Engineer: The most distinctive residue of this site is an arginine, sitting beside a tyrosine and a tryptophan on the target's surface. The target is HTH_XRE from Clostridioides difficile, possibly one domain of a longer protein, and the binder is a nanobody. Both chains are numbered sequentially as shown, not by an antibody scheme.

Target sequence: MVIYSIYYYVIIYYVLSSIYIVFGTYFRYYIIKKVAIKLLDIQINKLLENQNKTRYWLAKQIGMTHQNLTKLANNNTNSIKFDSLEKICMALKCSPNELFGWEQDK
Starting design: QVQLVESGGGLVQVGGSLRLSCVVSGSTPDDGYLGWYRQAPGKRREMVADIDVYGNAEYAGSVKGRFTISRDNAKKTSYLQMNNVKPEDTGVYYCRLETDYAYWGQGTQVTVSS

Computed backbone of the complex, before any changes:
């Protein structure tokens, strides 16, 4: 239907116009905002607290240094080795989804 | 029987400096992590800094470059040097020892006044 196409086009244009004005950059701004993925929210500290465990204990269980574990637990890193991921999930008795904070309420 | 006693809290003007101390007493592993946490009114307790037995420290982003944690292993003491303090640094500061269990001090009030 032509009416739905025009209505949809106007809404998309209105949303883009309300975000930015410069013709050459308005799709880039919208795409950057939409592609800006939420950083992983590592749940190590919450999982430790719920089990009355500490980063000290976890570091010894998985053979990770204080500095590396603390950076990971505070979301101050952008990577994790598969081996570390497996060991953390086994020690904390959690799924990768629980570790990454992806198990959100519907 | 593990006890953590904070000292050095008080009133400090914006841009000023303050040094907190925490003495650990009792029988604990020598290689525990020592840390400082804070709680502002109406907010959750948050980590400020911590340090391992080798002196490797980690900081919250909000205090990095302004605060410095250190420890004296012989005295079982941790220090938090707070420089260039801001109003948002106001709160109760807690010392924490992490071994297989977490131990907390009683807290010391830090108030940043304009």

Which residues meet that arginine at the start?

Analyst: The arginine is the target's R55, and two binder acids form salt bridges with it: D50 in CDR2 and E98 in CDR3. Nearby, the binder's D31, Y33 and T99 pack on the target's Y56, while CDR2 covers H66 and the helix beyond it. Structures and binding changes alike are computed here, and no measurement has confirmed them.

Engineer: The first step is T99E, in CDR3. T99 packs on the target's Y56, and its backbone hydrogen-bonds to T54. Would the T99E variant be preferred over the best design so far, here the start?

Analyst: No, the start is predicted to bind far better, so it stays. E99 keeps the backbone bond to T54 but loses the packing on Y56. A charged side chain probably suits that aromatic neighbor less well than threonine does.

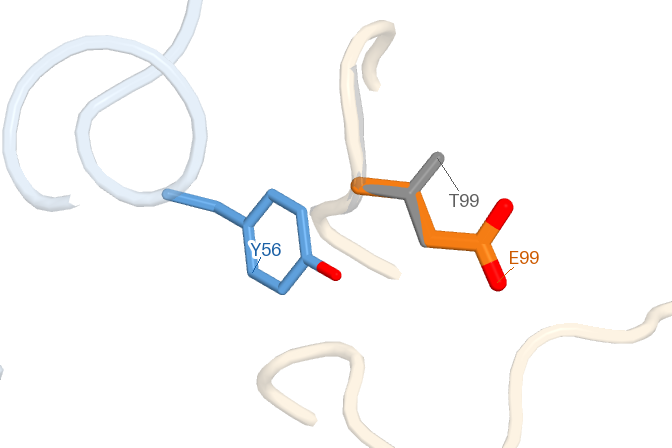
Close-up of T99E, with the old side chain in gray, the new one in orange and the target's Y56 in blue. Throughout, dashed lines are the polar contacts of just the one model drawn; the text follows the consensus of the predictions, so the two can differ.

Engineer: The next edit is D100Y, also in CDR3. D100 only grazes the target's N52, T54, Y56 and W57. If this were the only difference, would binding remain the same?

Analyst: No, it is predicted to decrease by a large margin, and the start is kept. Y100 does pack on Y56 and W57, as an aromatic can. But D50 and N56 lose their hydrogen bonds to H66, and E58 loses its packing on Q67. Those losses in CDR2 may outweigh the local gain.

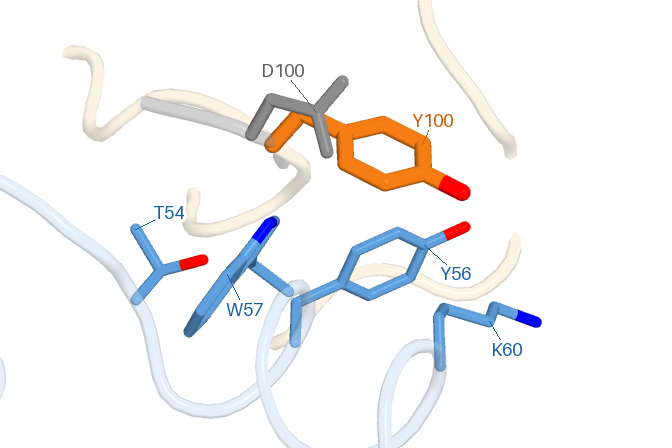
Close-up of D100Y, with the target's T54, Y56, W57 and K60.

Engineer: Now Y54N, in CDR2. Y54 has no lasting contact with the target. Which direction does the predicted affinity move?

Analyst: Nowhere; it stays about where it is, and the edit is not carried forward. N54 finds no steady partner either, which probably explains the flat result.

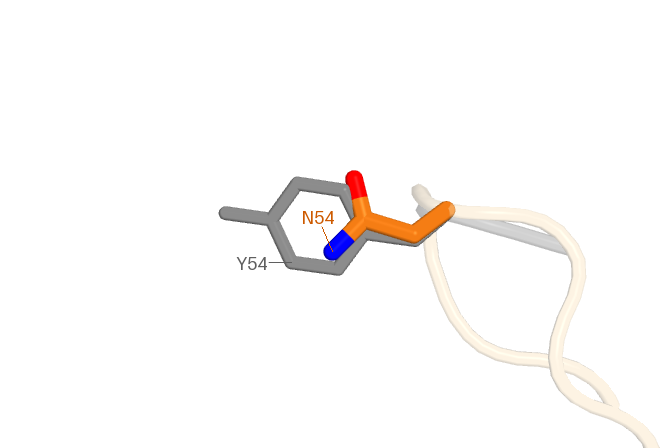
Close-up of Y54N, where no target residue is near enough to be drawn.

Engineer: This step makes four edits: D52L/N56Y/E58Q in CDR2 and A102I in CDR3. D52 packs on the target's H66, N56 gives H66 a backbone hydrogen bond, E58 packs on Q67, T70 and K71, and A102 merely brushes T54. Does the set strengthen or weaken the complex?

Analyst: It strengthens it, by prediction, and becomes the best design so far. L52 packs on H66 and Q67, Y56 on Q67, T70 and K71, and I102 on T54. Q58 packs on T70 and hydrogen-bonds to N74. Y33 also gains a hydrogen bond to H66, though D31 loses its salt bridge with K60. Larger, uncharged side chains probably cover this surface better, but the four edits come together, so none can take the credit alone.

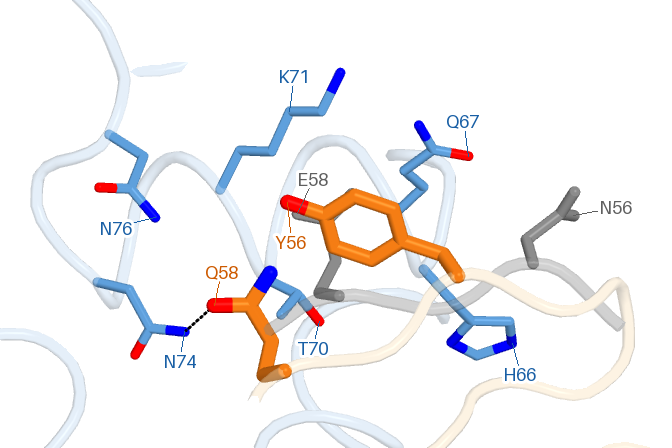
Close-up of E58Q and N56Y, with the target's H66, Q67, T70, K71, N74 and N76.

Engineer: P29A is next, in CDR1, where P29 lies only at the edge of the target's Y56. Would this variant be preferred over the best design so far?

Analyst: No; neither is predicted to bind better, and P29 stays. A29 touches Y56 just as lightly, so little seems to be at stake.

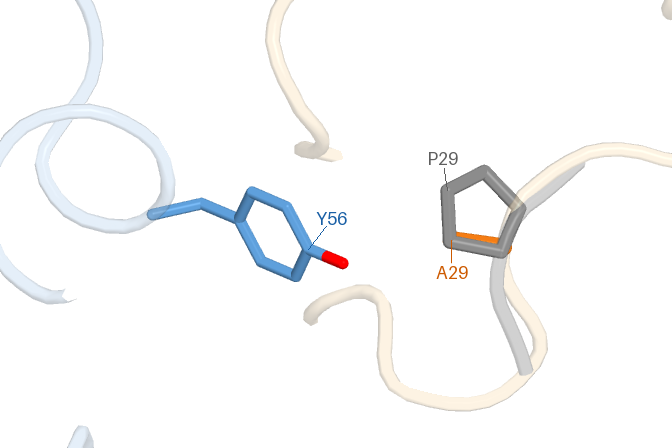
Close-up of P29A, with the target's Y56.

Engineer: T99E returns, now on the improved design. T99 again packs on the target's Y56 and bonds to T54 through its backbone. If this were the only difference, would binding remain the same?

Analyst: No, it is predicted to decrease, and T99 is kept. This time E99 retains both contacts, so they don't explain the loss. The added negative charge beside E98 may be part of it.

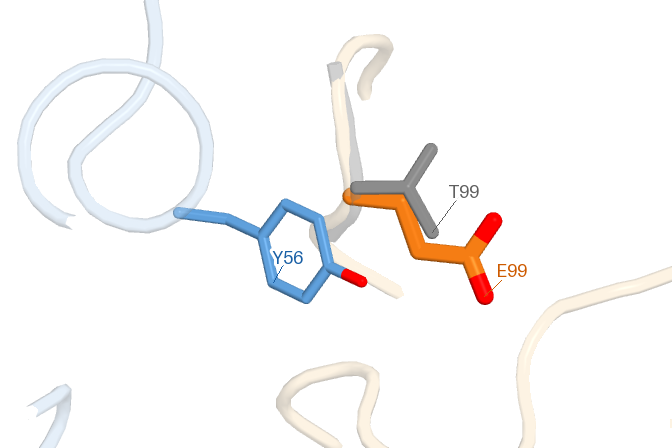
Close-up of T99E on the improved design, with the target's Y56.

Engineer: D50E lengthens an acid in CDR2 without changing its charge. D50 holds the target's R55 in a salt bridge. Which direction does the affinity move?

Analyst: Upward, by prediction, so E50 is carried forward. The salt bridge with R55 remains, and E98 now packs on R55 as well, while Q58 gives up its packing on T70. The longer acid may simply suit R55 better.

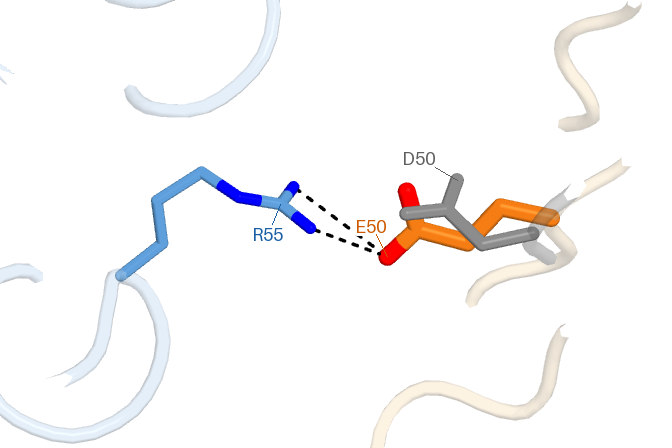
Close-up of D50E, with the target's R55.

Engineer: D100Y is tried again on this design. D100 still does little more than skim the target's T54, Y56 and W57. Does the edit strengthen or weaken the complex?

Analyst: It is predicted to do neither, so D100 stays. Y100 packs on Y56 and W57 as before, and this time no contacts are lost elsewhere. Even so, the added aromatic packing brings no predicted benefit, and the contacts don't say why.

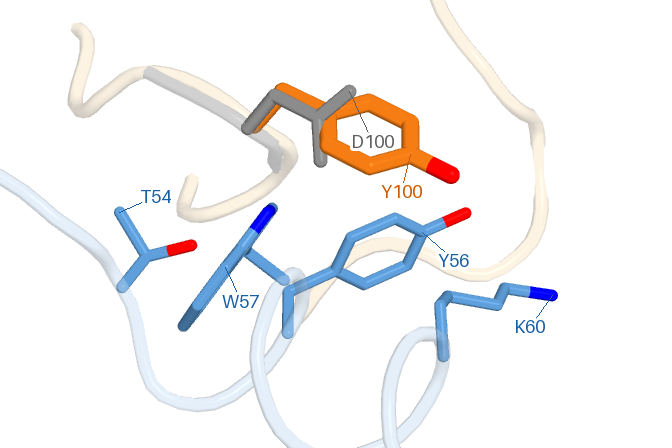
Close-up of D100Y on the newer design, with the target's T54, Y56, W57 and K60.

Engineer: D31E makes a similar swap in CDR1, one acid for a longer one. D31 hydrogen-bonds to the target's Y56 and packs on it. Would the D31E variant be preferred?

Analyst: No, the best design so far is predicted to bind better and is retained. E31 has no steady contact with the target. Its neighbor D30 takes up packing on Y56 and a salt bridge with K60, but P29 and T99 both lose their packing on Y56. The extra length probably costs D31's place beside that tyrosine.

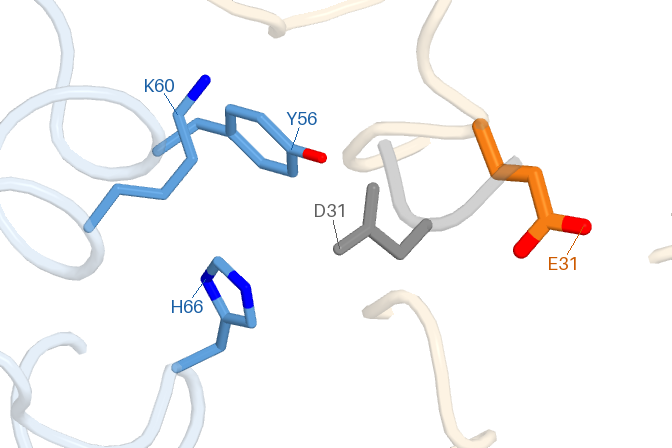
Close-up of D31E, with the target's Y56, K60 and H66.

Engineer: Y54N comes back too. On the current design, Y54 in CDR2 still has no lasting contact with the target. If this were the only difference, would binding remain the same?

Analyst: No, it is predicted to increase, and N54 joins the best design so far. N54 now hydrogen-bonds to the target's Q67, a natural match between two polar amide side chains. The same edit made no such bond on the starting design, so its value seems to depend on its surroundings.

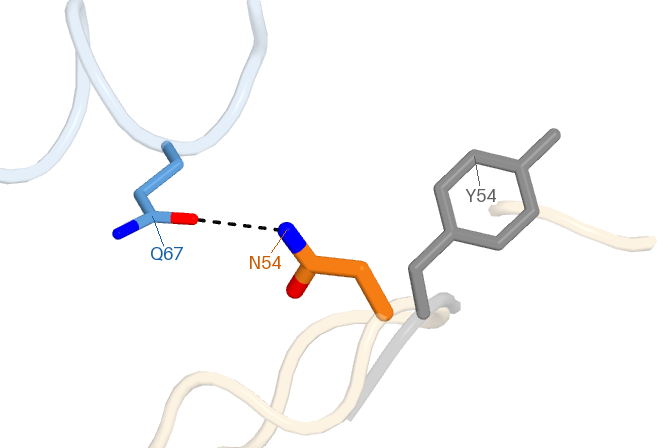
Close-up of Y54N on the newer design, with the target's Q67.

Engineer: Y33L swaps an aromatic in CDR1 for an aliphatic. Y33 packs on the target's R55, Y56 and H66, and hydrogen-bonds to H66. Which direction does the affinity move?

Analyst: Downward, by a large predicted margin, so Y33 stays. The modelled arrangement is too uncertain to read new contacts from. Leucine has neither the ring nor the hydroxyl, which is a likely reason for the loss.

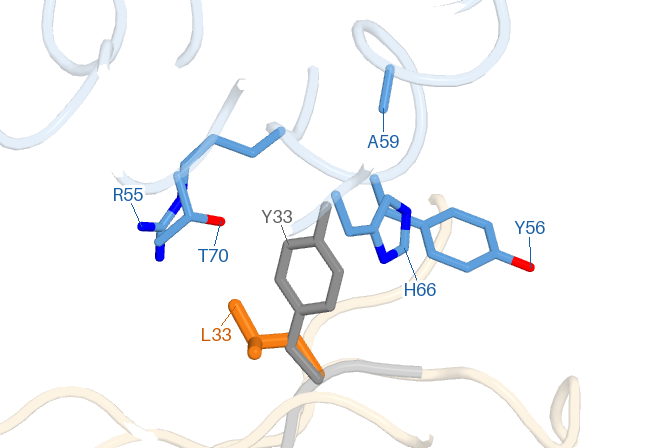
Close-up of Y33L, with the target's R55, Y56, A59, H66 and T70.

Engineer: Beside it in CDR1 is G32, which comes close to the target's Y56 without really pressing on it. Does G32K strengthen or weaken the complex?

Analyst: It weakens it greatly, by prediction, and G32 is kept. K32 makes no steady contact with the target. A long, charged side chain is probably hard to fit where glycine has none.

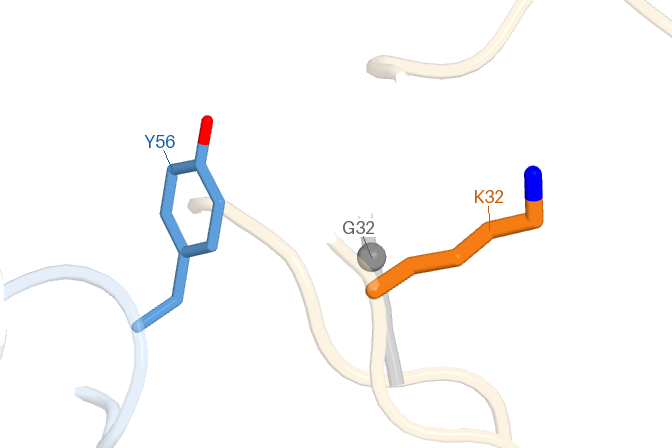
Close-up of G32K, with the target's Y56.

Engineer: The next step combines Y33W/N54F/Y56K/Y101P. Y33 has the contacts just described, N54 hydrogen-bonds to the target's Q67, the binder's Y56 packs on Q67 and K71, and Y101 in CDR3 grazes T54. Would this variant be preferred?

Analyst: No, the best design so far is predicted to bind far better and remains in place. No contacts can be read reliably from the new model. Y56K does set a positive charge near the target's K71, which may hurt, but the step can't separate the four edits.

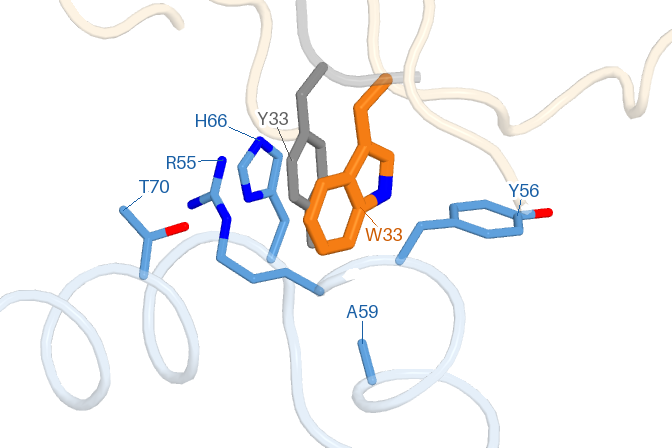
Close-up of Y33W, with the target's R55, Y56, A59, H66 and T70.

Engineer: Y33G removes the side chain of that CDR1 tyrosine altogether, and with it the packing on R55, Y56 and H66 and the bond to H66. If this were the only difference, would binding remain the same?

Analyst: No, it is predicted to decrease sharply, so Y33 stays. G33 scarcely reaches H66. E98 gains packing on the target's Y56, but P29 loses its own. The empty space left by the ring is the likely cause.

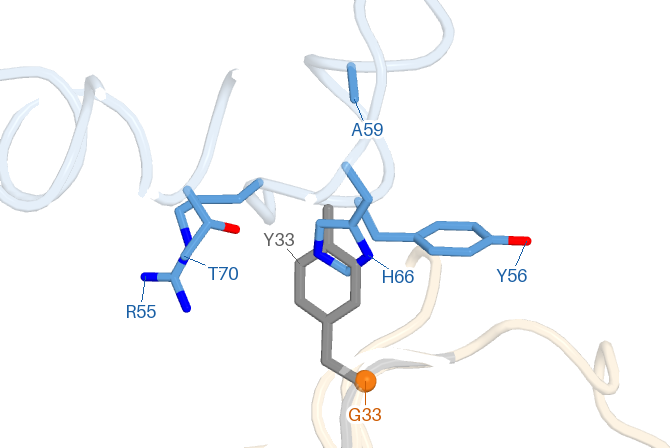
Close-up of Y33G, with the target's R55, Y56, A59, H66 and T70.

Engineer: Another combined step: G32E/L52I/R96L/E98G. G32 lies lightly against the target's Y56, and L52 packs on H66 and Q67. In CDR3, R96 sits near R55 with the same charge. E98 has a salt bridge with R55, packs on T54 and R55, and hydrogen-bonds to the backbone of R55 and Y56. Which direction does the affinity move?

Analyst: Downward, and far, by prediction; the set is dropped. The new pose is too uncertain to give contacts. Losing E98's negative charge opposite R55 is a plausible cause, but the other three edits may contribute.

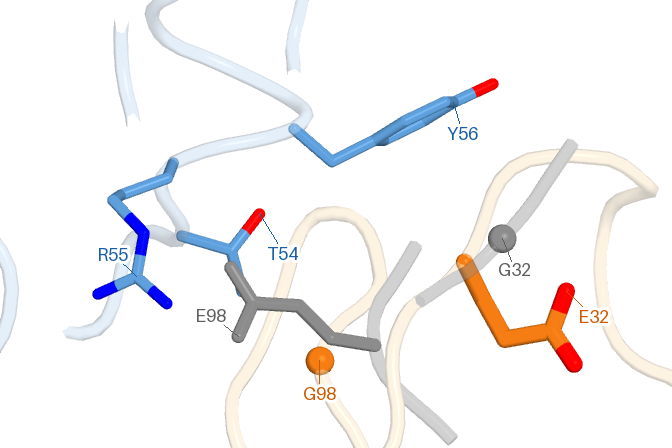
Close-up of E98G and G32E, with the target's T54, R55 and Y56.

Engineer: This step puts acids across CDR2: E50D/L52D/Y56D/Q58E. E50 holds R55 in a salt bridge, L52 packs on H66 and Q67, the binder's Y56 packs on Q67 and K71, and Q58 hydrogen-bonds to N74 and N76. Does the set strengthen or weaken the complex?

Analyst: It weakens it greatly, by prediction, and is not adopted. D50 keeps the salt bridge and gains contacts with H66, D52 packs on H66, D56 offers H66 a backbone hydrogen bond, and E58 packs on T70 and K71. But Y33 loses its bond to H66, and N54 its bond to Q67. Four acids crowded together probably repel one another, though no single edit can be blamed.

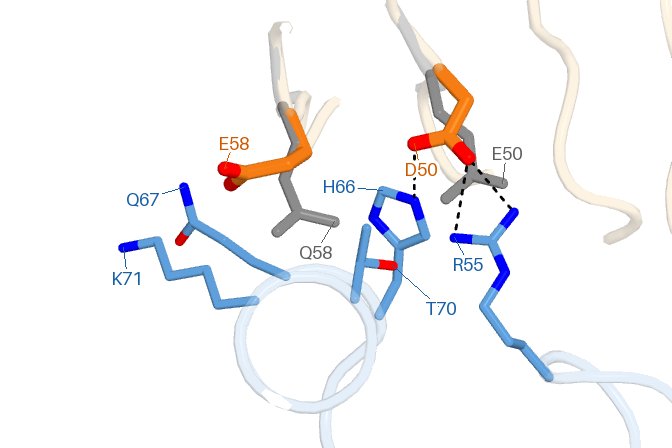
Close-up of Q58E and E50D, with the old binder laid onto the new pose and the target's R55, H66, Q67, T70 and K71.

Engineer: Which design is the overall best, then?

Analyst: The one reached with Y54N on the improved design. It carries D50E/D52L/Y54N/N56Y/E58Q/A102I and is predicted to bind far better than the start.

Final design: QVQLVESGGGLVQVGGSLRLSCVVSGSTPDDGYLGWYRQAPGKRREMVAEILVNGYAQYAGSVKGRFTISRDNAKKTSYLQMNNVKPEDTGVYYCRLETDYIYWGQGTQVTVSS

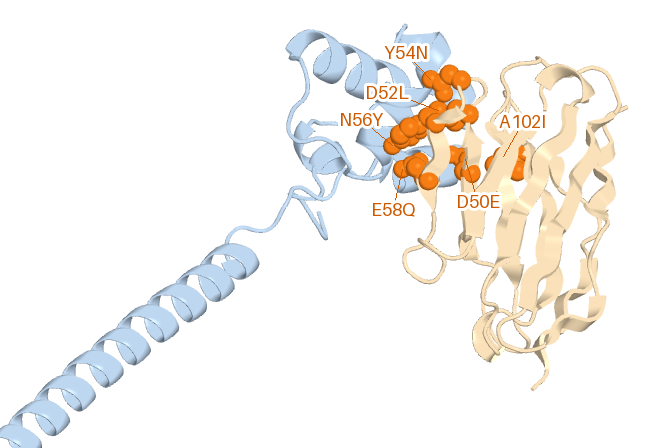
The whole final complex, target in pale blue and binder in pale orange, with the side chains that differ from the start as orange spheres.

Engineer: What does this target want from a binder?

Analyst: The predictions favor an acid facing R55. At position 50, glutamate does better than aspartate; E98 looks important too, but its loss is tested only alongside other edits.

Next to that, they favor tyrosine at 33, against R55, Y56 and H66. Leucine and glycine each fail badly there in the predictions, while tryptophan is tried only in company. Around the target's Y56, they favor keeping D31 rather than a longer acid, glycine at 32 rather than lysine, and threonine at 99 rather than glutamate.

Over H66, Q67 and K71, they favor leucine at 52 and tyrosine at 56, with polar amides at 54 and 58 for Q67, N74 and N76. Only the asparagine at 54 is isolated, and it helps only on the improved design. I102, against T54, shares its credit with the three edits that came with it.

What to avoid is a cluster of acids in CDR2, or trading away Y33. Extra aromatic packing from position 100 is no sure gain, and R96, close to R55 with the same charge, remains an open question.